A tryptophan in a loop is our landmark on this target, the Fe2OG dioxygenase domain-containing protein from Archaea. It shares the site with several leucines, phenylalanines and acidic residues.

Here is the target: MRKNNTISAVEQSPFPHVVVEDFLDDDTLDLVIDALAGLEYSFSESDLFSYWASVKLTDIDHPALNVLREDLGDRSWRKEVTQAFQVSKLSRIDMAAYVYGQGDFLLPHDDQVEDRIIAYSLHLTPDLEELDGGSLDLFEGRKDGTSKLVKSIIPKFNSLNMFEVSETSWHQVSEILTDIQRLTLTGWYHV

And here is the starting design, a helical minibinder of 83 residues: MSVDEAWLQRMLRHLMRLFEERFGPGAIPYAELSPAERKENRKFLESFLIFLEWQIERFAGGDLEALLDEARALREKVLEKLR

Here is the predicted structure of the unmutated complex.
């Protein structure tokens, strides 16, 4: 069950984004974490990233995942998201779990794959701090063609981070520097 | 070597290796790439440019200038490919 059903004003700079704190109630949060702990994770490495990922969870029939899927994607929440970001009607969501351990990262990218409209990431690691790394870093394009890191978001436990996917939505996950494991449930809203 | 110096050196070494693999003498010629592959290569170059400019700005004027000269050299190679 969602504990927070409201999206505050979306920040427009460097690109539209928002953090929704205290997203799930404690019971749902516990069930989700237990379900994610039972998954198989595969190491994914490419030129621009290093992390561990689960299989897609979008259509998997599991009690905790079914509750979470409704909390992230029911009609009421999709309406809140579309109104807050002032985007097209959203009808489809995907989900997967991602773990970044020590040395893992995701270099700057804009998420423009397929028909993605809104990116979301539910943060599930207690006590992640600035010194651990793993911040969501937002870049701003400048008129001289350069880009600049203008915001670093240190993910809070049980917070939902969202941003609009566009040609300007350049962001990264900074390298994890300690033995902490950065666990998220991440995906995209689609038309 | 400081923690920042060791980290930046490792990351630059990684980016230089990837750049040579994708754009060095043994790489697939641009004319042989599909439109999708060309788009992917451009996003790859843009990612590198953003990362390098961030590190150059972050560490400029400190005691890592020799290492930043390597970052600036790679940045120029990236810009040449983006033209």
């Amino acid at each position: 069950m969602r504990k927070n059903n409201t999206i505050s004003a979306v920040e427009q700079s460097p690109f539209p984004h928002v953090v929704v704190e205290d997203f799930l109630d404690d019971d749902t949060l516990d069930l989700v974490i237990d379900a994610l702990a039972g998954l198989e994770y595969s190491f994914s490495e490419s030129d621009l990233f290093s992390y561990w990922a689960s299989v897609k969870l979008t259509d998997i029939d599991h009690p905790a995942l079914n509750v979470l899927r409704e909390d992230l994607g029911d009609r009421s929440w999709r309406k809140e998201v579309t109104q807050a970001f002032q985007v097209s009607k959203l009808s489809r969501i995907d989900m997967a779990a991602y773990v970044y351990g020590q040395g893992d990262f995701l270099l700057p990218h804009d998420d423009q794959v397929e028909d993605r409209i809104i990116a979301y990431s539910l943060h599930l690691t207690p006590d992640l701090e600035e010194l651990d790394g793993g911040s969501l870093d937002l870049f701003e394009g400048r008129k001289d063609g350069t880009s600049k890191l203008v915001k670093s978001i240190i993910p809070k436990f049980n917070s939902l981070n969202m941003f609009e996917v566009s040609e300007t939505s350049w962001h990264q996950v900074s390298e994890i520097l300690t033995d902490i494991q950065r666990l998220t449930l991440t995906g995209w809203y689609h038309v | 070597m400081s923690v920042d110096e060791a980290w930046l050196q490792r990351m630059l070494r990684h980016l230089m290796r990837l750049f040579e693999e994708r754009f060095g003498p043994g790489a697939i010629p641009y004319a042989e790439l599909s439109p999708a592959e060309r788009k992917e290569n451009r996003k790859f170059l843009e990612s590198f440019l953003i990362f390098l400019e961030w590190q150059i700005e972050r560490f400029a004027g400190g005691d890592l200038e020799a290492l930043l000269d390597e970052a600036r050299a790679l940045r120029e190679k990236v810009l040449e490919k983006l033209r």

All the structures and effects on binding that follow were computed, and none was measured at the bench.

## Trial 1

We begin with E46D, which shortened a glutamate on the binder's second helix that rested against the target's Trp170. Predicted affinity was essentially unchanged, so the start remained the running best. Aspartate still reached the tryptophan, suggesting that the extra length was unnecessary.

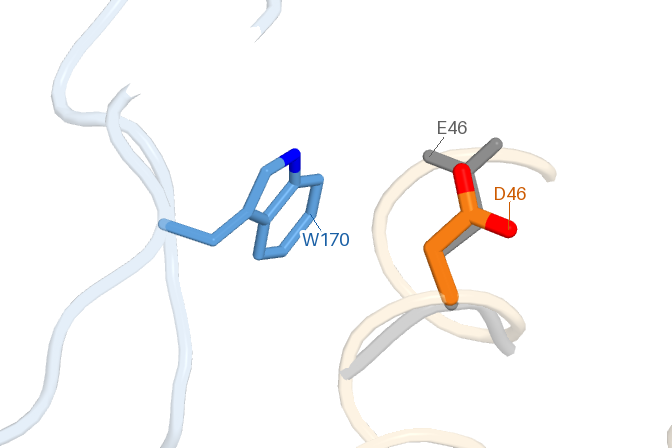
E46D beside the target's Trp170, with the old side chain gray, the new one orange and target residues blue. In every panel, a dashed line is a polar contact in that particular model; some don't hold up in repeat predictions, and the text doesn't count them.

## Trial 2

K43R/W54L changed a lysine salt-bridged to the target's Asp110 and a tryptophan lying against its Phe139, Leu149 and Gln172. The pair was computed to be neutral and was dropped. Arginine preserved the bridge and leucine kept both hydrophobic partners, which may have been enough.

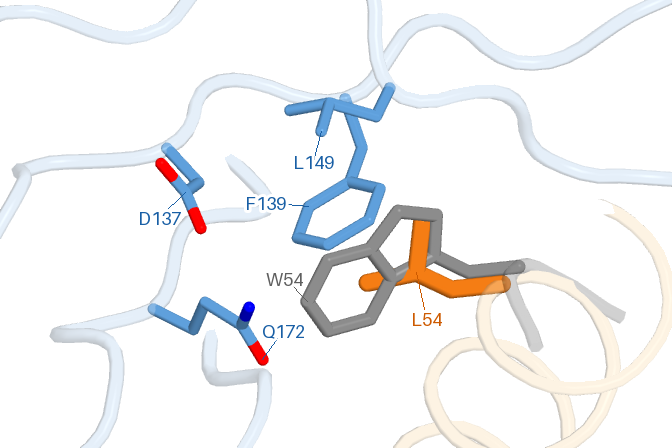
W54L with the target's Phe139, Leu149 and Gln172.

## Trial 3

Next came L18R/S47D. The binder's Leu18 had touched the target's Asp47, while the binder's Ser47 sat against the target's Leu48 and hydrogen-bonded to its Pro108 backbone. Predicted binding was far weaker, and the variant was rejected. It could not be placed reliably, so its contacts were unknown. A carboxylate may fit poorly where a hydroxyl met the backbone, but either mutation could have been responsible.

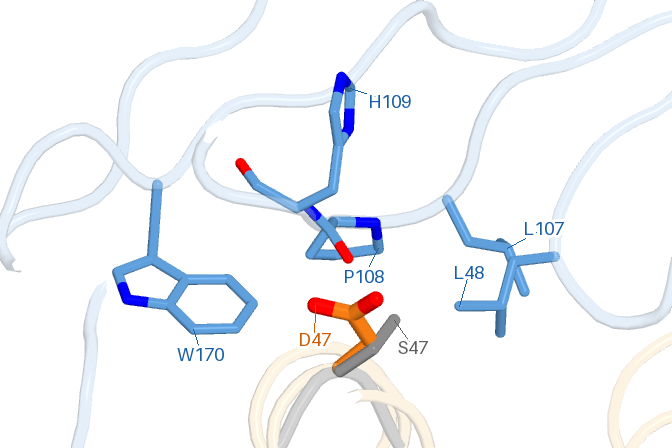
S47D laid onto the earlier design's pose, near the target's Leu48, Pro108 and Trp170.

## Trial 4

H14R/F48M replaced a histidine that grazed the target's Asp47 and Phe105, and a phenylalanine against its Leu48. Predicted affinity held level, and neither mutation was kept. Arginine bonded to the target's Ser46 backbone and leaned on Phe105, while methionine found no lasting partner, so a gain may have offset a loss.

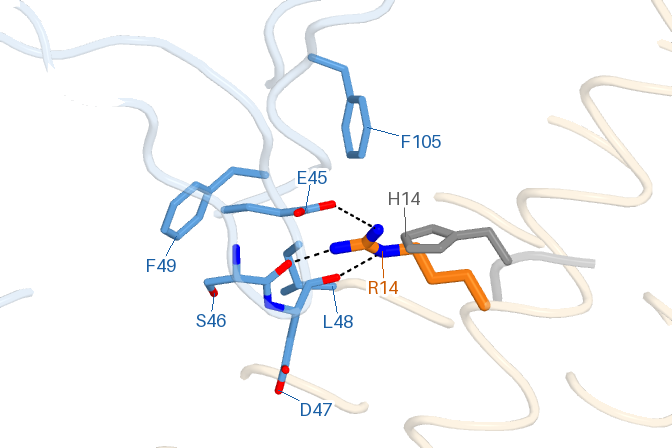
H14R with the target's Ser46, Asp47 and Phe105.

## Trial 5

H14V/S47Y revisited that lightly engaged histidine and the serine bonded to the target's Pro108 backbone. Predicted affinity decreased sharply, leaving the start in place. No dependable binding arrangement emerged. Perhaps the serine's niche suited neither tyrosine's bulk nor aspartate's charge, although neither was tried alone.

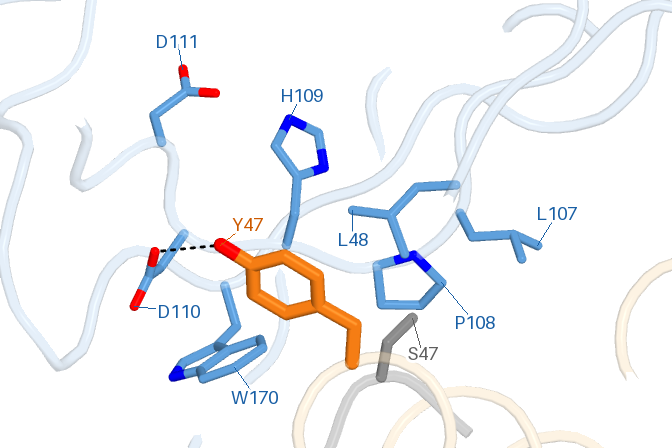
S47Y among the target's Leu48, Pro108, Asp110 and Trp170.

## Trial 6

L18S was a single mutation on the first helix, at the leucine lying against the target's Asp47. Predicted binding was much stronger, and this became the running best. Serine stayed in contact with the aspartate and added a hydrogen bond. Think of it from the carboxylate's side: it had exchanged a greasy neighbor for a hydrogen-bond donor, which probably explains the gain.

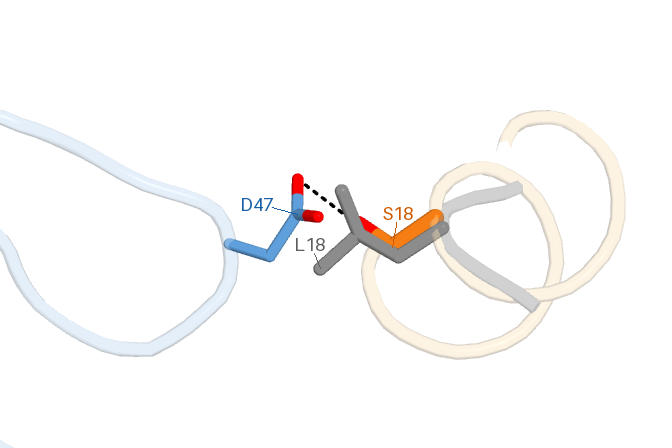
L18S beside the target's Asp47.

## Trial 7

W7H/L49K changed a tryptophan hydrogen-bonded to the target's Glu175 and a leucine with no consistent target contact. The combination was computed to be favorable, and both mutations were carried forward. Histidine settled against Glu175, and lysine bonded to the target's Gly145 backbone. Giving an idle position a long, polar side chain plausibly helped, though we cannot divide the credit.

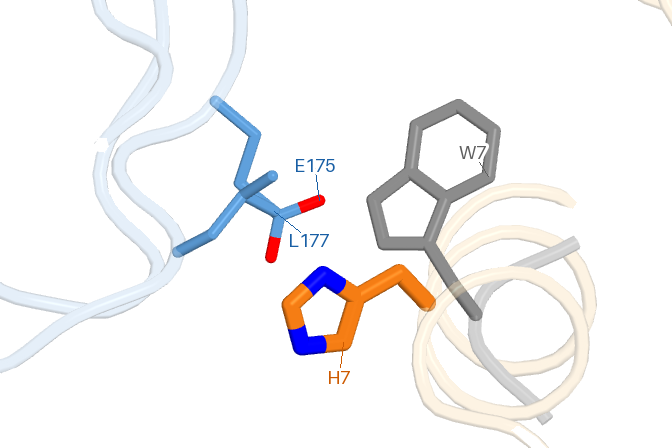
W7H with the target's Glu175 and Leu177.

## Trial 8

F51D/E57D altered a phenylalanine resting on the target's Leu107 and Pro108, and a glutamate that by then paired with its Arg142. Predicted binding was about as strong as before, and the running best stood. The binder's Asp51 kept both neighbors, while its Asp57 bridged to the target's Lys148 instead. Apparently the ring was dispensable, and either basic partner could serve.

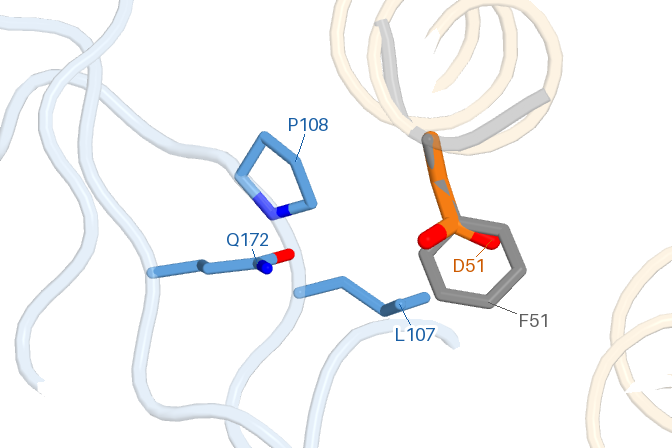
F51D with the target's Leu107, Pro108 and Gln172.

## Trial 9

In R10K/F44V, the original arginine had formed a salt bridge with the target's Glu175, and the phenylalanine had covered its Asp47 and Leu48. Predicted affinity increased, and both mutations joined the running best. Lysine kept the bridge, nestled against Glu175 and bonded to the target's Gly103 backbone. Valine touched only Leu48. The added bond, the removal of a ring beside a carboxylate, or both could have helped.

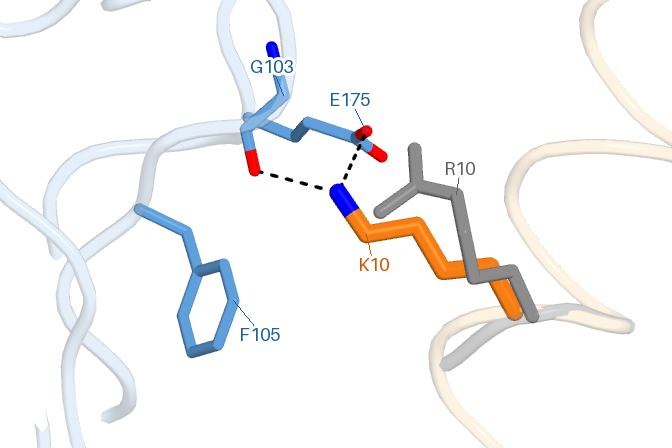
R10K with the target's Gly103, Phe105 and Glu175.

## Trial 10

K10R/E46M reverted the lysine that engaged the target's Gly103 and Glu175, and replaced the glutamate against its Trp170. Predicted affinity hardly moved, so the pair was set aside. Arginine retained only the salt bridge, and methionine lay on the tryptophan. That hints that the Gly103 bond was not decisive, unless methionine made up for it.

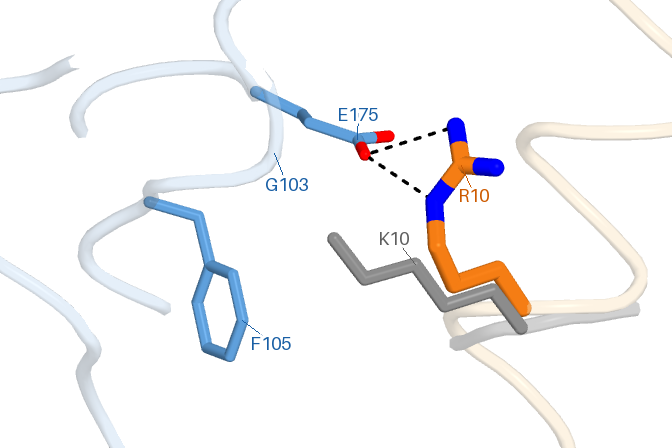
K10R near the target's Gly103, Phe105 and Glu175.

## Trial 11

S18T/W54Q took the serine bonded to the target's Asp47 together with the tryptophan over its Phe139, Leu149 and Gln172. The computed effect was neutral, and neither was adopted. Threonine touched Asp47 without the hydrogen bond, and glutamine kept Phe139 and Leu149. So serine's earlier benefit may have owed as much to being small and polar as to that particular bond.

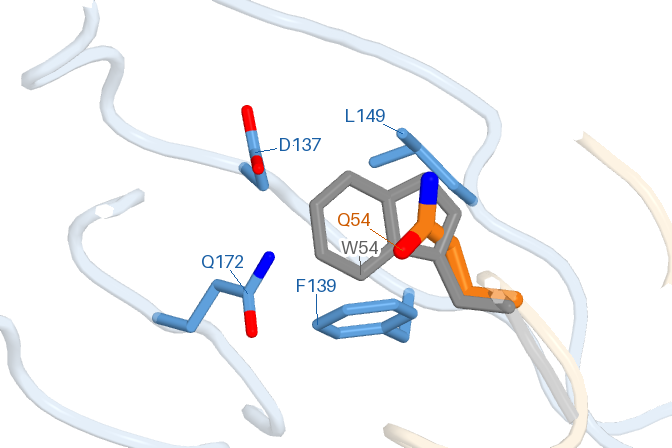
W54Q with the target's Phe139, Leu149 and Gln172.

## Trial 12

K43N/R75S removed two positive charges: the lysine paired with the target's Asp110, and a third-helix arginine that only brushed its Thr146. This was computed to be strongly unfavorable and was discarded. Neither new residue held a stable contact, and the binder's Lys10 lost its bond to the target's Gly103. Losing the Asp110 bridge seems the likeliest cause, since arginine had been tolerated at position 43, but the mutations were not separated.

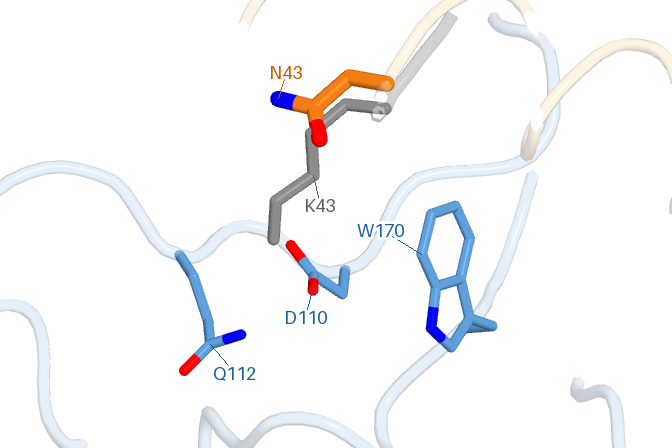
K43N with the target's Asp110, Gln112 and Trp170.

## Trial 13

W54T, on its own, shrank the tryptophan that lay across the target's Phe139, Leu149 and Gln172. Predicted binding was comparable, and the running best kept its tryptophan. Threonine touched the target's Phe139, Lys148 and Leu149. Evidently this patch did not need a large aromatic partner.

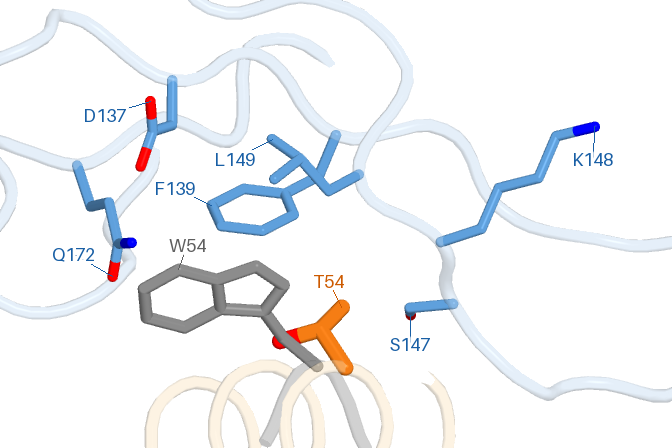
W54T with the target's Phe139, Lys148, Leu149 and Gln172.

## Trial 14

V44I added one carbon to the valine against the target's Leu48. There was no appreciable change in predicted affinity, so valine stayed. Isoleucine reached the target's Asp47 as well as Leu48, suggesting room for either branched side chain and little reward for the extra contact.

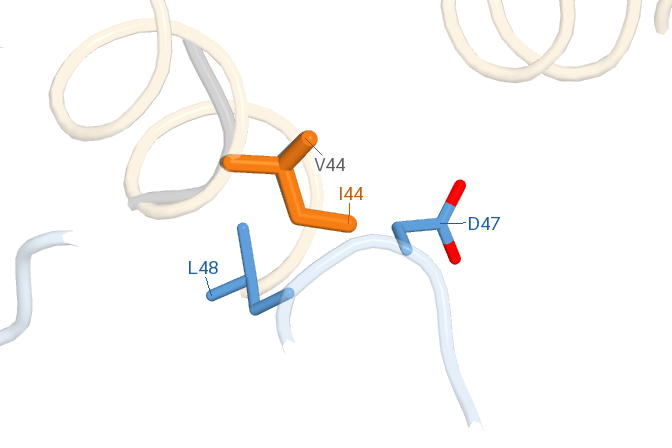
V44I beside the target's Asp47 and Leu48.

## Trial 15

K10N/F51N put asparagines in place of the lysine at the target's Gly103 and Glu175 and the phenylalanine on its Leu107 and Pro108. Predicted binding remained similar, and the variant was not retained. The binder's Asn10 hydrogen-bonded to Glu175, while its Asn51 kept both neighbors and bonded to the target's Gln172. These neutral bonds may have compensated for the missing salt bridge and ring.

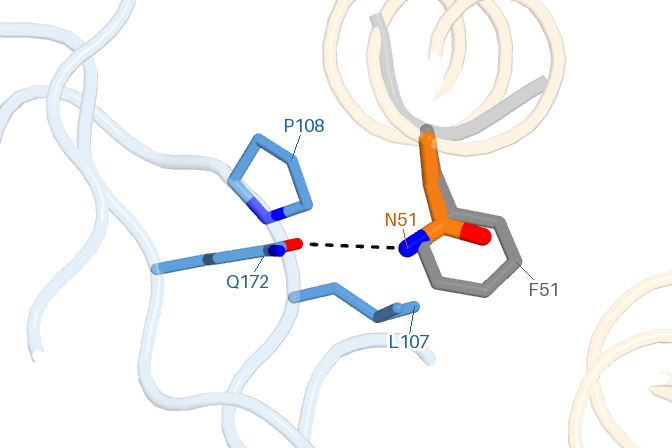
F51N with the target's Leu107, Pro108 and Gln172.

## Trial 16

K49Y/F51R changed the lysine bonded to the target's Gly145 backbone and, again, the phenylalanine on its Leu107 and Pro108. Predicted affinity decreased, and the running best held. Tyrosine lost the bond and merely skimmed the target's Gly145 and Thr146. Arginine kept both neighbors and bridged to the target's Glu175, while the binder's His7 lost contact with that glutamate. The new bridge may have been worth less than the contacts given up.

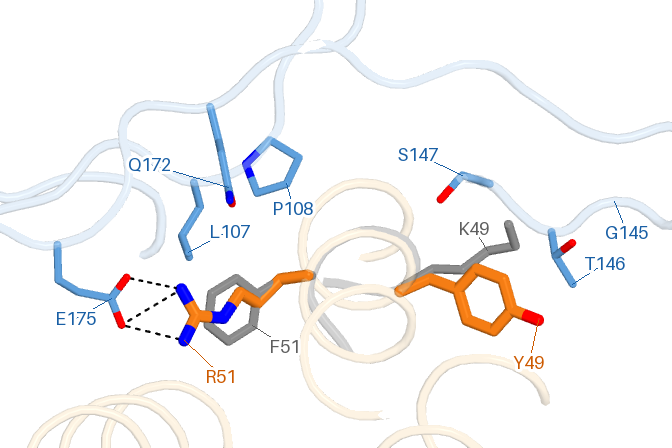
K49Y/F51R with the target's Leu107, Pro108, Gly145, Thr146 and Glu175.

## Trial 17

E53Q neutralized a glutamate that lay against the target's Thr146 and bonded to its Ser147 backbone. Predicted affinity stayed about the same, and the mutation was left out. Glutamine made only glancing contact with Ser147. The contacts do not explain why that loss cost so little.

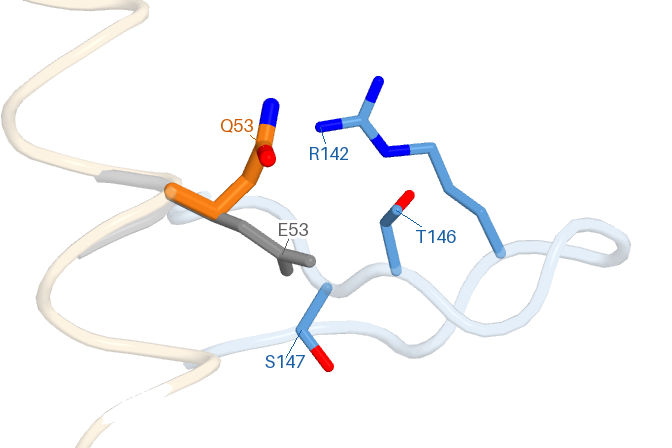
E53Q with the target's Arg142, Thr146 and Ser147.

## The design and its lessons

The overall best came from trial 9 and carried W7H/R10K/L18S/F44V/L49K. Its interface was modelled with confidence, and its predicted binding was far stronger than that of the start.

Here is its sequence: MSVDEAHLQKMLRHLMRSFEERFGPGAIPYAELSPAERKENRKVLESFKIFLEWQIERFAGGDLEALLDEARALREKVLEKLR

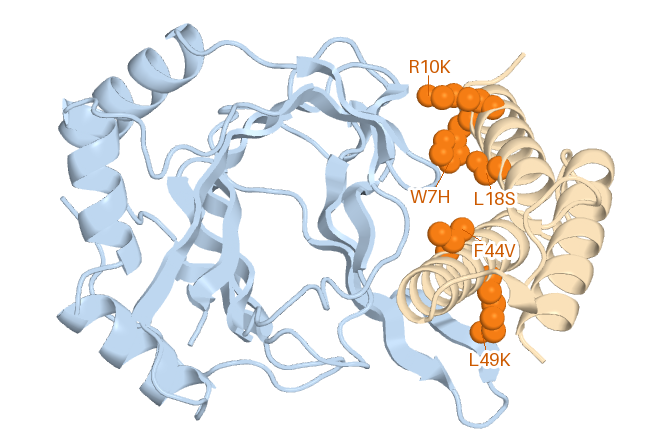
The whole final complex, with the target pale blue, the binder pale orange and side chains that differ from the start as orange spheres.

So what did this target want? Two binder helices carried the interface. On the first, the predictions favored a small polar residue at position 18, facing the target's Asp47, and this was the only gain traced to a single mutation. Binder positions 7 and 10 met the target's Glu175, where hydrogen-bond donors suited and a positive charge appeared optional.

On the second helix, the predictions favored lysine or arginine at 43 for the target's Asp110, valine or isoleucine at 44 for its Leu48, serine at 47 for its Pro108 backbone, and lysine at 49 for its Gly145 backbone. Those preferences rested mostly on paired mutations. The binder's Ile50 sat among the target's Pro108, Phe139, Ser147 and Trp170, but was never varied. Binder positions 46, 53 and 54 were forgiving, and 51 accepted aspartate or asparagine.

The predictions argued against leucine at binder position 18 and, with less certainty about the individual culprits, against bulk or negative charge at 47, losing the positive charge at 43, and combining tyrosine at 49 with arginine at 51. Overall, they favored well-placed polar partners for the target's acids and backbone, and showed little need for large aromatic side chains.